User: The target is a DUF1289 domain-containing protein from unclassified Gammaproteobacteria.
Target sequence: MSVLSPCISVCLHDPATDYCYGCGRTRAEIQTWKSPQTDQEWKTKNLEEIKARLSGFQHEAFERSYAYKKKHGVSPIKELKLKGEYK
Starting binder, a 93-residue minibinder: SDEEDRDIILETMILMIKAIARRVERLIAEIEAAGDDVSESIRALRRLLEVLEDFYEILRKYSDSPEAREIRKDIRKLIDKARKALRRYSDDD

Co-folded model of the target and the binder:
Amino acid sequence: MSVLSPCISVCLHDPATDYCYGCGRTRAEIQTWKSPQTDQEWKTKNLEEIKARLSGFQHEAFERSYAYKKKHGVSPIKELKLKGEYK
Amino acid sequence: SDEEDRDIILETMILMIKAIARRVERLIAEIEAAGDDVSESIRALRRLLEVLEDFYEILRKYSDSPEAREIRKDIRKLIDKARKALRRYSDDD
Repeated sequence: MSVLSPCISVCLHDPATDYCYGCGRTRAEIQTWKSPQTDQEWKTKNLEEIKARLSGFQHEAFERSYAYKKKHGVSPIKELKLKGEYK
Repeated sequence: SDEEDRDIILETMILMIKAIARRVERLIAEIEAAGDDVSESIRALRRLLEVLEDFYEILRKYSDSPEAREIRKDIRKLIDKARKALRRYSDDD
């Protein structure tokens, strides 16, 4: 089973932690996700790590976004960006 | 349904706005309090303000409910507060 990328189209990082404000990954982790050599077990473990980094509104936003992405193929924020260009 | 999807998208955006707003408040406080280690905080704040401007425009286009209007007002107020904090740190060298 392939693990869906946790990217939810925020793409901005905290200067102190390097965690993405959307998905919680560091820039290095994002590169690891992009590598074709990275196995699915590592991705599953990393998903658990990033969920542990997220709290409060950020955690809720990520969980909703990821569930939506599983269903629709794109994150809610990505979908708004795509739709917003023609409105 | 499309209506349920629109509601989920809007609610998710509102949650993200709240998360980003909390981070912006913390960055403002760091910038106002810190001496010699604020350059990364300034860059992060400026990038997050761009995101808040984007969310403001998305809300304006997609909803004019009382909740959406209140959130847009809160976003504008926070952007103004952040810009005031940033005035000491000119982006032009």
Every structure here, and every effect on binding, is computed from predicted models of the interface; none of it is measured. Start with E40→R in the binder's helix 2. Is this change likely to be harmful to binding?

Expert: No, likely neutral, so the starting design remains the incumbent. The binder's E40 sits at the edge of the interface, with only a faint contact to the target's P15. R40 makes an equally faint one to the target's A16. Nearby, the binder's M16 trades the target's I77 for A61. Reversing a charge probably matters little where the side chain has so little to touch.

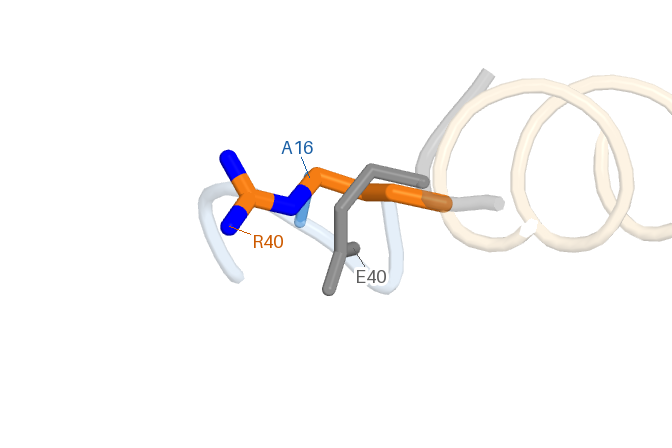
E40→R with the old side chain in gray, the new one in orange and the target's A16 in blue, the old binder laid onto the new pose. Dashes in these pictures mark polar contacts in a single prediction; the text counts only contacts that most of the models share.

User: Next, R60→E, also in helix 2. Identify the impact of this change on the binding strength of the binder.

Expert: Predicted binding strength is unaffected, and the incumbent stays. Neither R60 nor E60 has a lasting contact with the target. The one loss is elsewhere, where the binder's M16 no longer reaches the target's I77. The likely reason for the flat result is simple: a side chain with no target partner has little to gain or lose by swapping its charge.

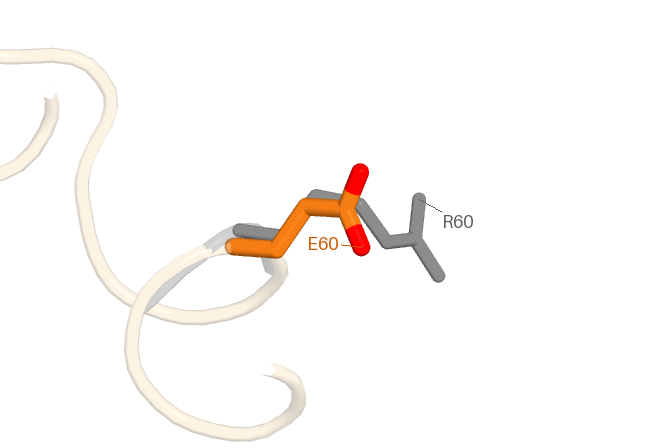
R60→E, at a position where no target residue is close enough to be drawn.

User: Now L48→F, in the middle of helix 2. True or false: with this change, the binder no longer binds the target as well as the incumbent.

Expert: False; it is predicted to bind far better, and this mutant becomes the incumbent. L48 rests against the target's L12 and Y21, and F48 covers the same two residues. The new contacts appear in helix 1: the binder's D5 against the target's Y68, M16 against Y21, and I20 against L12. A larger nonpolar side chain may fill this patch better, but since its own partners don't change, the contacts leave the size of the gain only partly explained.

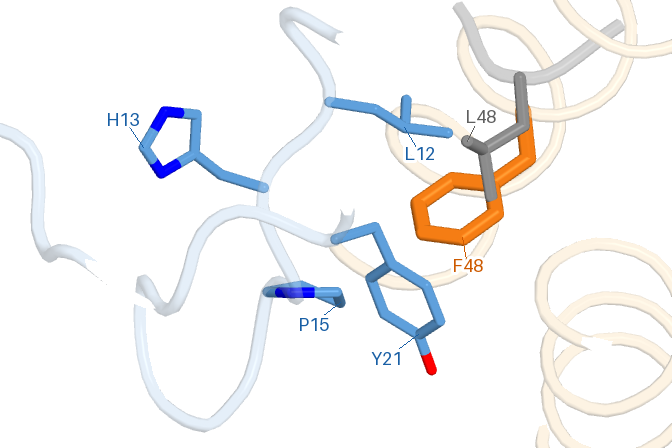
L48→F, drawn with the target's L12, H13, P15 and Y21.

User: Does swapping that ring for a branched aliphatic, F48→I, improve binding to the target?

Expert: No, it's predicted to be roughly neutral, so F48 stays. I48 still packs against the target's L12 and Y21. The binder's M16 loses its contact with Y21, while I9, I58 and K61 pick up the target's E79, K81 and G84 in turn. The patch seems to accept a nonpolar side chain without needing an aromatic one. Why isoleucine should match phenylalanine when the original leucine falls well short, the contacts don't say.

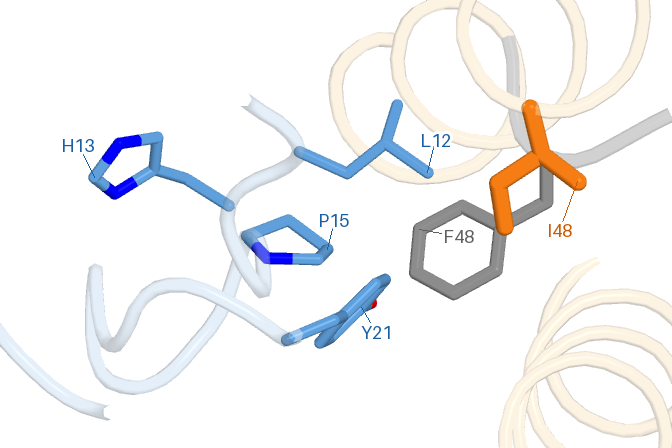
F48→I, drawn with the target's L12, H13, P15 and Y21.

User: And a bigger ring at the same place, F48→W? Does it strengthen the binding of the binder to the target?

Expert: No, predicted binding stays about the same, and F48 is kept. W48 lies on the same two target residues, L12 and Y21, and the only recorded loss is the binder's M16 letting go of Y21. The extra bulk finds no new partner, which may be why it brings no gain.

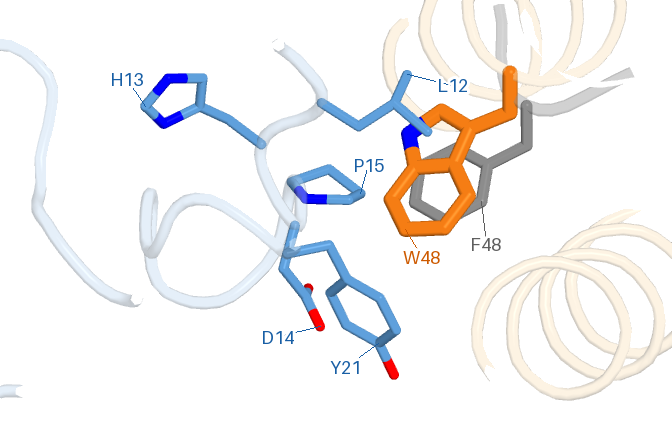
F48→W, drawn with the target's L12, H13, D14, P15 and Y21.

User: Over to helix 1, with L15→Y. Up, down, or flat: binding after this change?

Expert: Flat, by prediction, and the incumbent keeps L15. That leucine packs against the target's F57, E60, A61 and R64, and Y15 packs against all four as well. The binder's M16 also gains a contact with A61. This surface mixes nonpolar and charged residues, so it can plausibly accept either a greasy side chain or a ring carrying a hydroxyl.

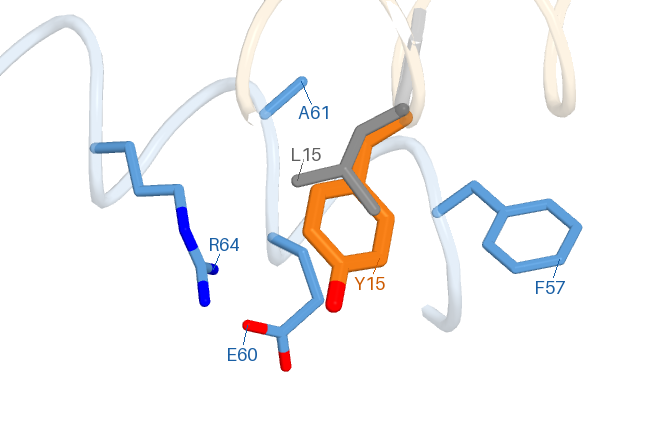
L15→Y, drawn with the target's F57, E60, A61 and R64.

User: Take I20→N, further along helix 1. Is it likely to be harmful to binding?

Expert: Yes, likely harmful, and by a large margin; I20 stays. The isoleucine packs against the target's L12, while N20 hardly meets it. Two other contacts go too: the binder's M16 against the target's Y21, and the salt bridge from the binder's R23 to the target's D14. R23 finds a hydrogen bond to Q58 instead. A polar amide is a poor match for a leucine, which probably accounts for part of the drop, though the lost salt bridge may also contribute.

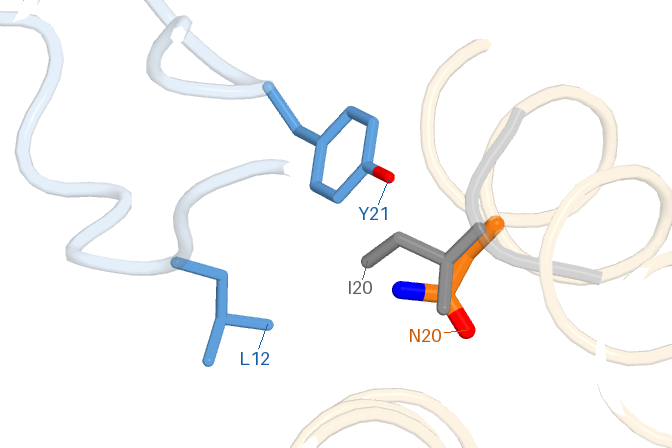
I20→N, drawn with the target's L12 and Y21.

User: Then D5→E, near the start of helix 1. Identify the impact of this change on binding strength.

Expert: Binding strength is unaffected, according to the prediction, and D5 is kept. D5 packs against the target's Y68 and hydrogen-bonds to its H72. E5 keeps the hydrogen bond and packs against H72, giving up Y68. The two side chains share the same acidic group and differ by one carbon in length, so a similar result is reasonable.

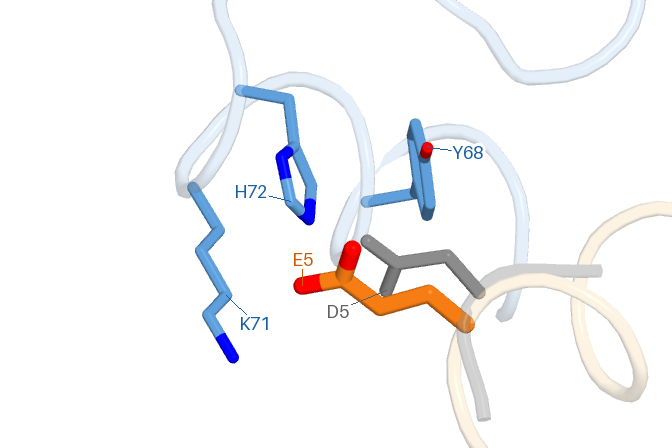
D5→E, drawn with the target's Y68, K71 and H72.

User: Now a charge reversal in helix 1, R23→E. True or false: the binder no longer binds the target as well as the incumbent.

Expert: True, it is predicted to bind far less well, so R23 stays. In the incumbent, R23 forms a salt bridge with the target's D14 and packs against D14 and Y21. E23 keeps packing against Y21 and hydrogen-bonds to it, but now sets a negative charge close to D14, also negative. Trading attraction for repulsion is the likely cause. The binder's D5 and M16 also lose contacts, with H72 and Y21 respectively.

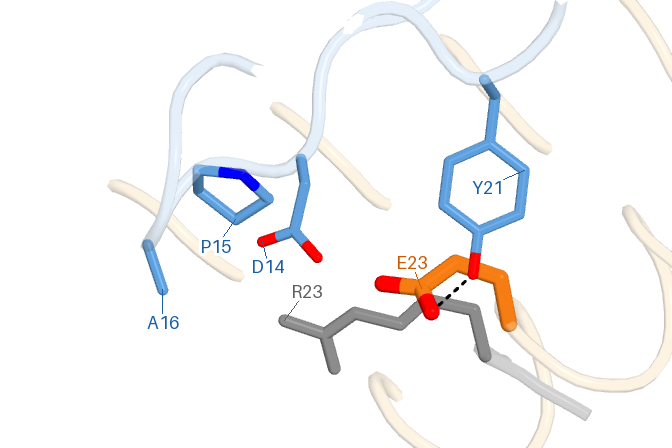
R23→E, drawn with the target's D14, P15, A16 and Y21.

User: A19→L puts a larger side chain in helix 1. Does it improve binding to the target?

Expert: No, it makes predicted binding worse, and the incumbent keeps A19. The small alanine nestles against the target's Y21, F57 and Q58. L19 holds on to Y21 and Q58 but loses F57. There are gains nearby, with the binder's M16 reaching A61 and R23 reaching P15 and hydrogen-bonding to Y21, yet they don't make up for it. The space here may simply be too tight for a leucine.

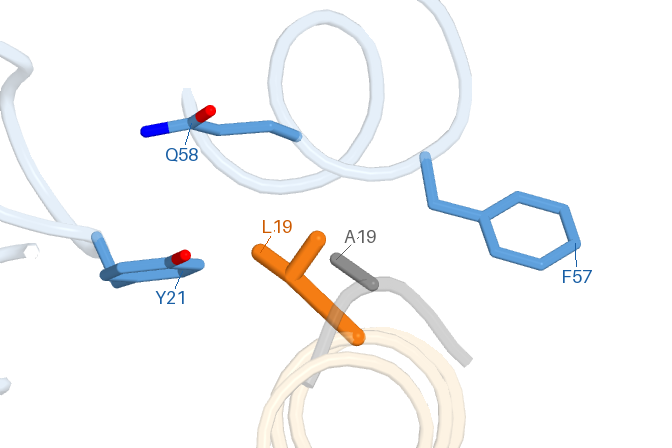
A19→L, drawn with the target's Y21, F57 and Q58.

User: What about F55→H in helix 2? Does it strengthen the binding of the binder to the target?

Expert: No, binding is expected to stay about the same, and F55 remains. F55 packs against the target's I77 and Y86. H55 gives up I77, stays against Y86 and adds a hydrogen bond to it. Losing a nonpolar contact while gaining a polar one may roughly balance out.

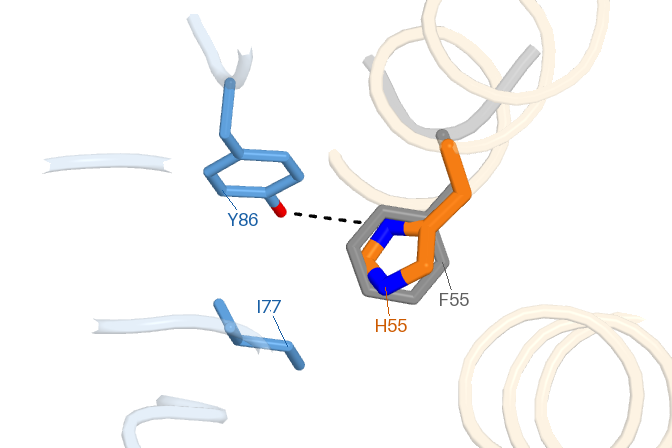
F55→H, drawn with the target's I77 and Y86.

User: Back to position 23, this time with an aromatic: R23→W. Up, down, or flat?

Expert: Down, by prediction, so the arginine is kept again. W23 still packs against the target's Y21, but it has no charge with which to hold D14, and the salt bridge is gone. The binder's M16 and R22 also lose Y21 and F57, while I58 and K61 gain K81 and G84. The drop is plain, but smaller than with E23. That order fits a simple reading: losing the attraction to D14 costs binding, and adding a repulsion costs more.

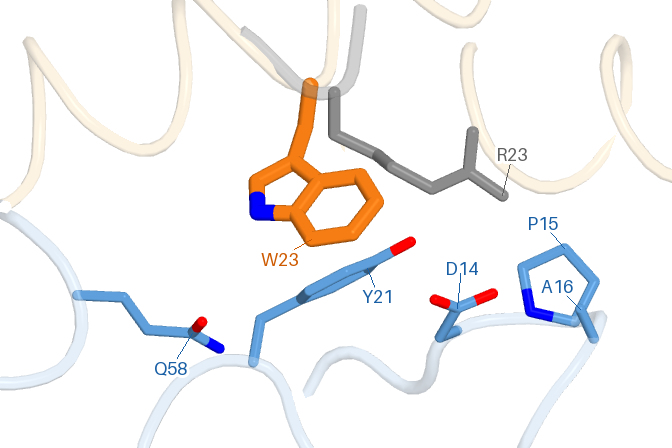
R23→W, drawn with the target's D14, P15, A16, Y21 and Q58.

User: Now I9→R, early in helix 1. Is it likely to be harmful to binding?

Expert: No, likely beneficial, and this mutant becomes the incumbent. I9 packs against the target's P76 and L80. R9 keeps both, adds packing against Y68, E79 and K83, and forms a salt bridge with E79 and a hydrogen bond to Y68. It also brings its positive charge near K83, and the binder's D5 loses its hydrogen bond to H72. The opposite charge on E79 probably outweighs those costs.

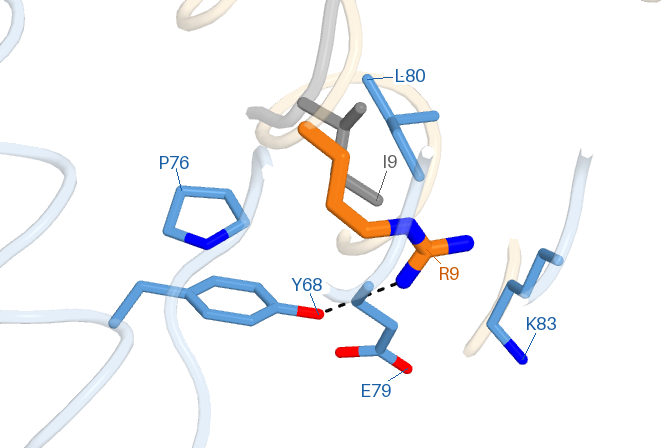
I9→R, drawn with the target's Y68, P76, E79, L80 and K83.

User: With R9 in place, try R9→Y. Identify the impact of this change on binding strength.

Expert: Predicted binding strength decreases, and by a lot; R9 stays. On contacts alone this is surprising. Y9 packs against the same five target residues, Y68, P76, E79, L80 and K83, and hydrogen-bonds to Y68, E79 and K83. What it lacks is a positive charge to pair with E79, which is the likeliest reason. The binder's D5 also loses its contact with Y68. Even so, the contacts don't fully explain so large a fall.

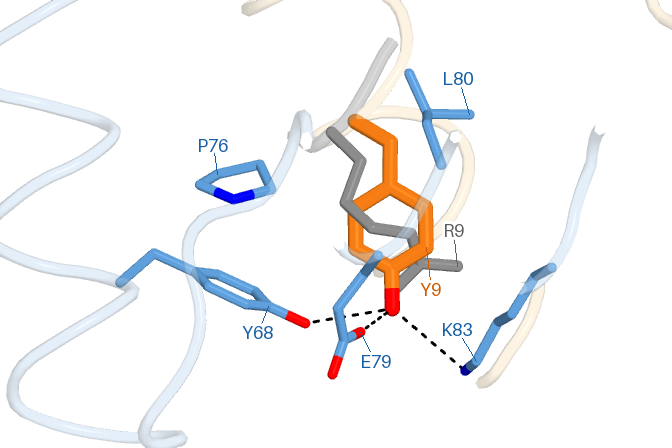
R9→Y, drawn with the target's Y68, P76, E79, L80 and K83.

User: And a plain nonpolar side chain, R9→L? True or false: the binder no longer binds the target as well as the incumbent.

Expert: True, it is predicted to bind less well, and R9 is kept. L9 still packs against the target's Y68, P76, E79 and L80, but the salt bridge with E79 and the hydrogen bond to Y68 disappear. Relief from the nearby K83 doesn't compensate. As with tyrosine, the missing positive charge is the probable reason.

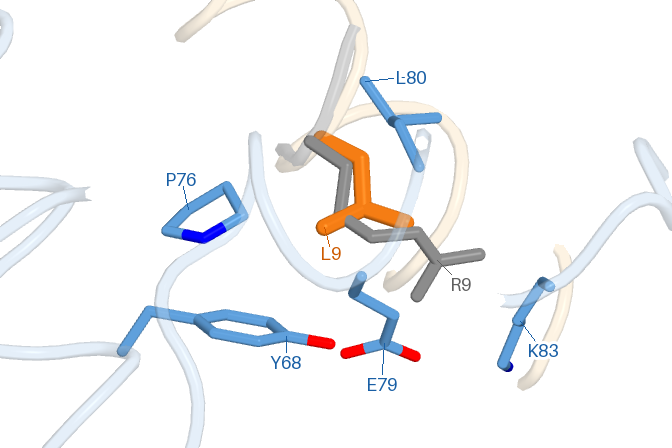
R9→L, drawn with the target's Y68, P76, E79, L80 and K83.

User: One residue earlier in helix 1 comes I8→E. Does it improve binding to the target?

Expert: Yes, by prediction, and this mutant becomes the incumbent. I8 packs against the target's Y68. E8 gives that up and forms a salt bridge with the target's R64, a natural partner for an acid. Around it, the binder's L10 and I58 gain L80, M16 gains G22, and R9 is no longer crowded by K83, though D5 loses Y68. The new charge pairing is the likely main reason, with the neighbors' shifts perhaps helping.

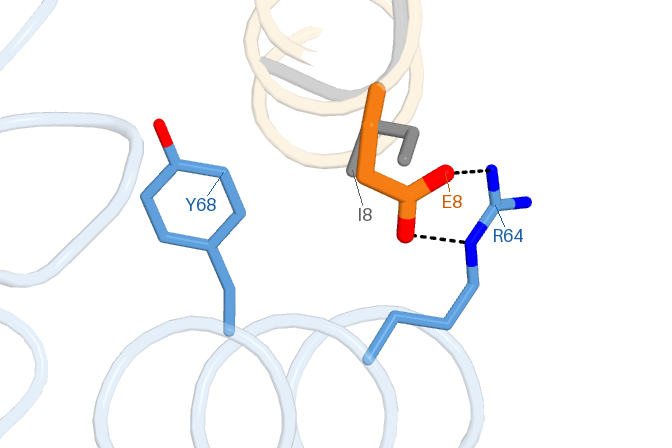
I8→E, drawn with the target's R64 and Y68.

User: Try R60→E again, now in this incumbent. Does it strengthen the binding of the binder to the target?

Expert: No, binding is predicted to stay about the same, and R60 stays. As in the starting design, neither side chain has a lasting target contact. The binder's R26 picks up a hydrogen bond to the target's Y21, with no visible benefit. Position 60 still seems too far from the target for its charge to count.

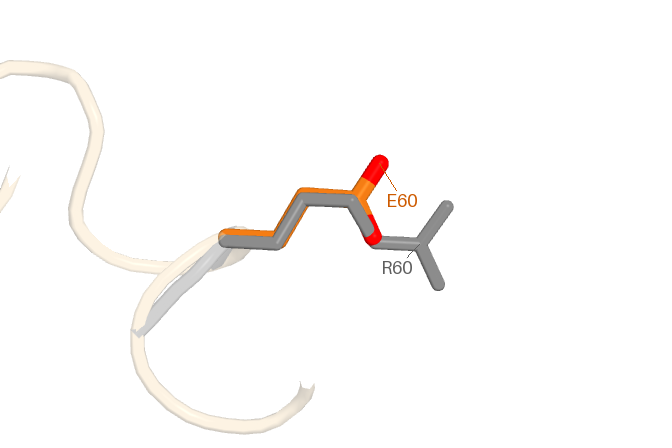
R60→E in the later incumbent, again with no target residue close enough to be drawn.

User: And R47→D in helix 2. Up, down, or flat?

Expert: Flat, by prediction, so R47 remains. Its side chain hydrogen-bonds to the backbone of the target's C11. D47 loses that bond and only grazes L12. The hydrogen bond apparently adds little to predicted binding, though the contacts don't show what offsets its loss.

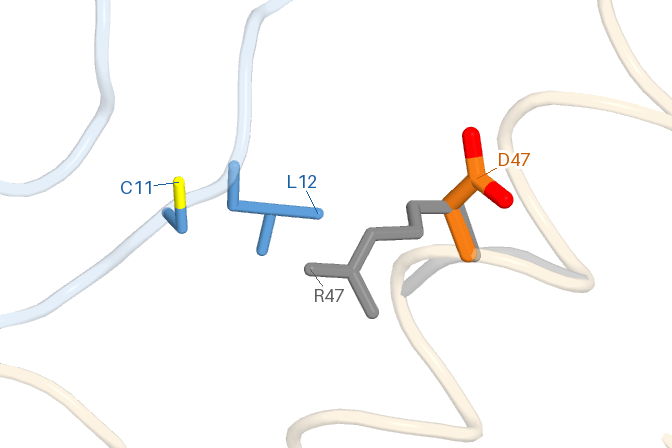
R47→D, drawn with the target's C11 and L12.

User: Which design comes out best, and how does it differ from the start?

Expert: It is the incumbent carrying I8→E, I9→R and L48→F, predicted to bind far more strongly than the starting design.
Final sequence: SDEEDRDERLETMILMIKAIARRVERLIAEIEAAGDDVSESIRALRRFLEVLEDFYEILRKYSDSPEAREIRKDIRKLIDKARKALRRYSDDD

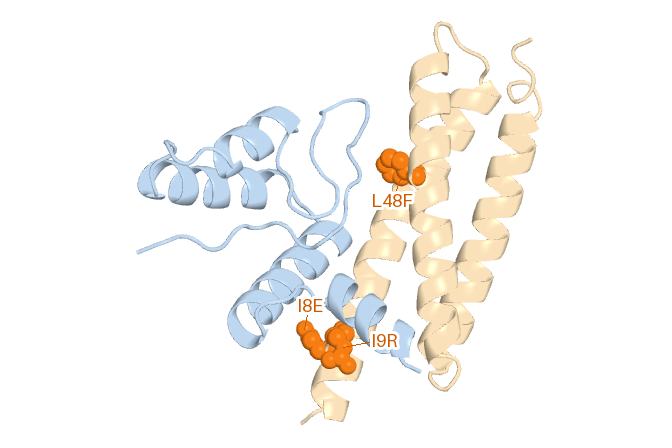
The whole final complex, with the target in pale blue, the binder in pale orange, and the changed side chains at positions 8, 9 and 48 as orange spheres.

User: So what does this target want from a binder?

Expert: The predictions favor charges placed opposite their partners, around a nonpolar core. On helix 1, position 23 wants a positive side chain for the target's D14; tryptophan is worse there and glutamate much worse. Position 9 also favors arginine, facing E79, over isoleucine, leucine or tyrosine. At position 8, glutamate facing R64 is preferred to isoleucine, the only alternative tried.

The nonpolar core needs matching side chains. Position 20 favors isoleucine against the target's L12, and asparagine should be avoided, though its mutant also loses the salt bridge to D14. Position 48 favors phenylalanine, isoleucine or tryptophan over leucine, for reasons the contacts leave unclear. Position 19 favors small alanine over leucine.

Other positions look more forgiving: 5 accepts either acid, 15 leucine or tyrosine, and 55 phenylalanine or histidine. Charge swaps at 40, 47 and 60 change little. The main things to avoid are a negative charge beside D14, a polar side chain against L12, and extra bulk at position 19. Position 9 adds a caution: keeping the same neighbors isn't enough if the charge that suits them is lost.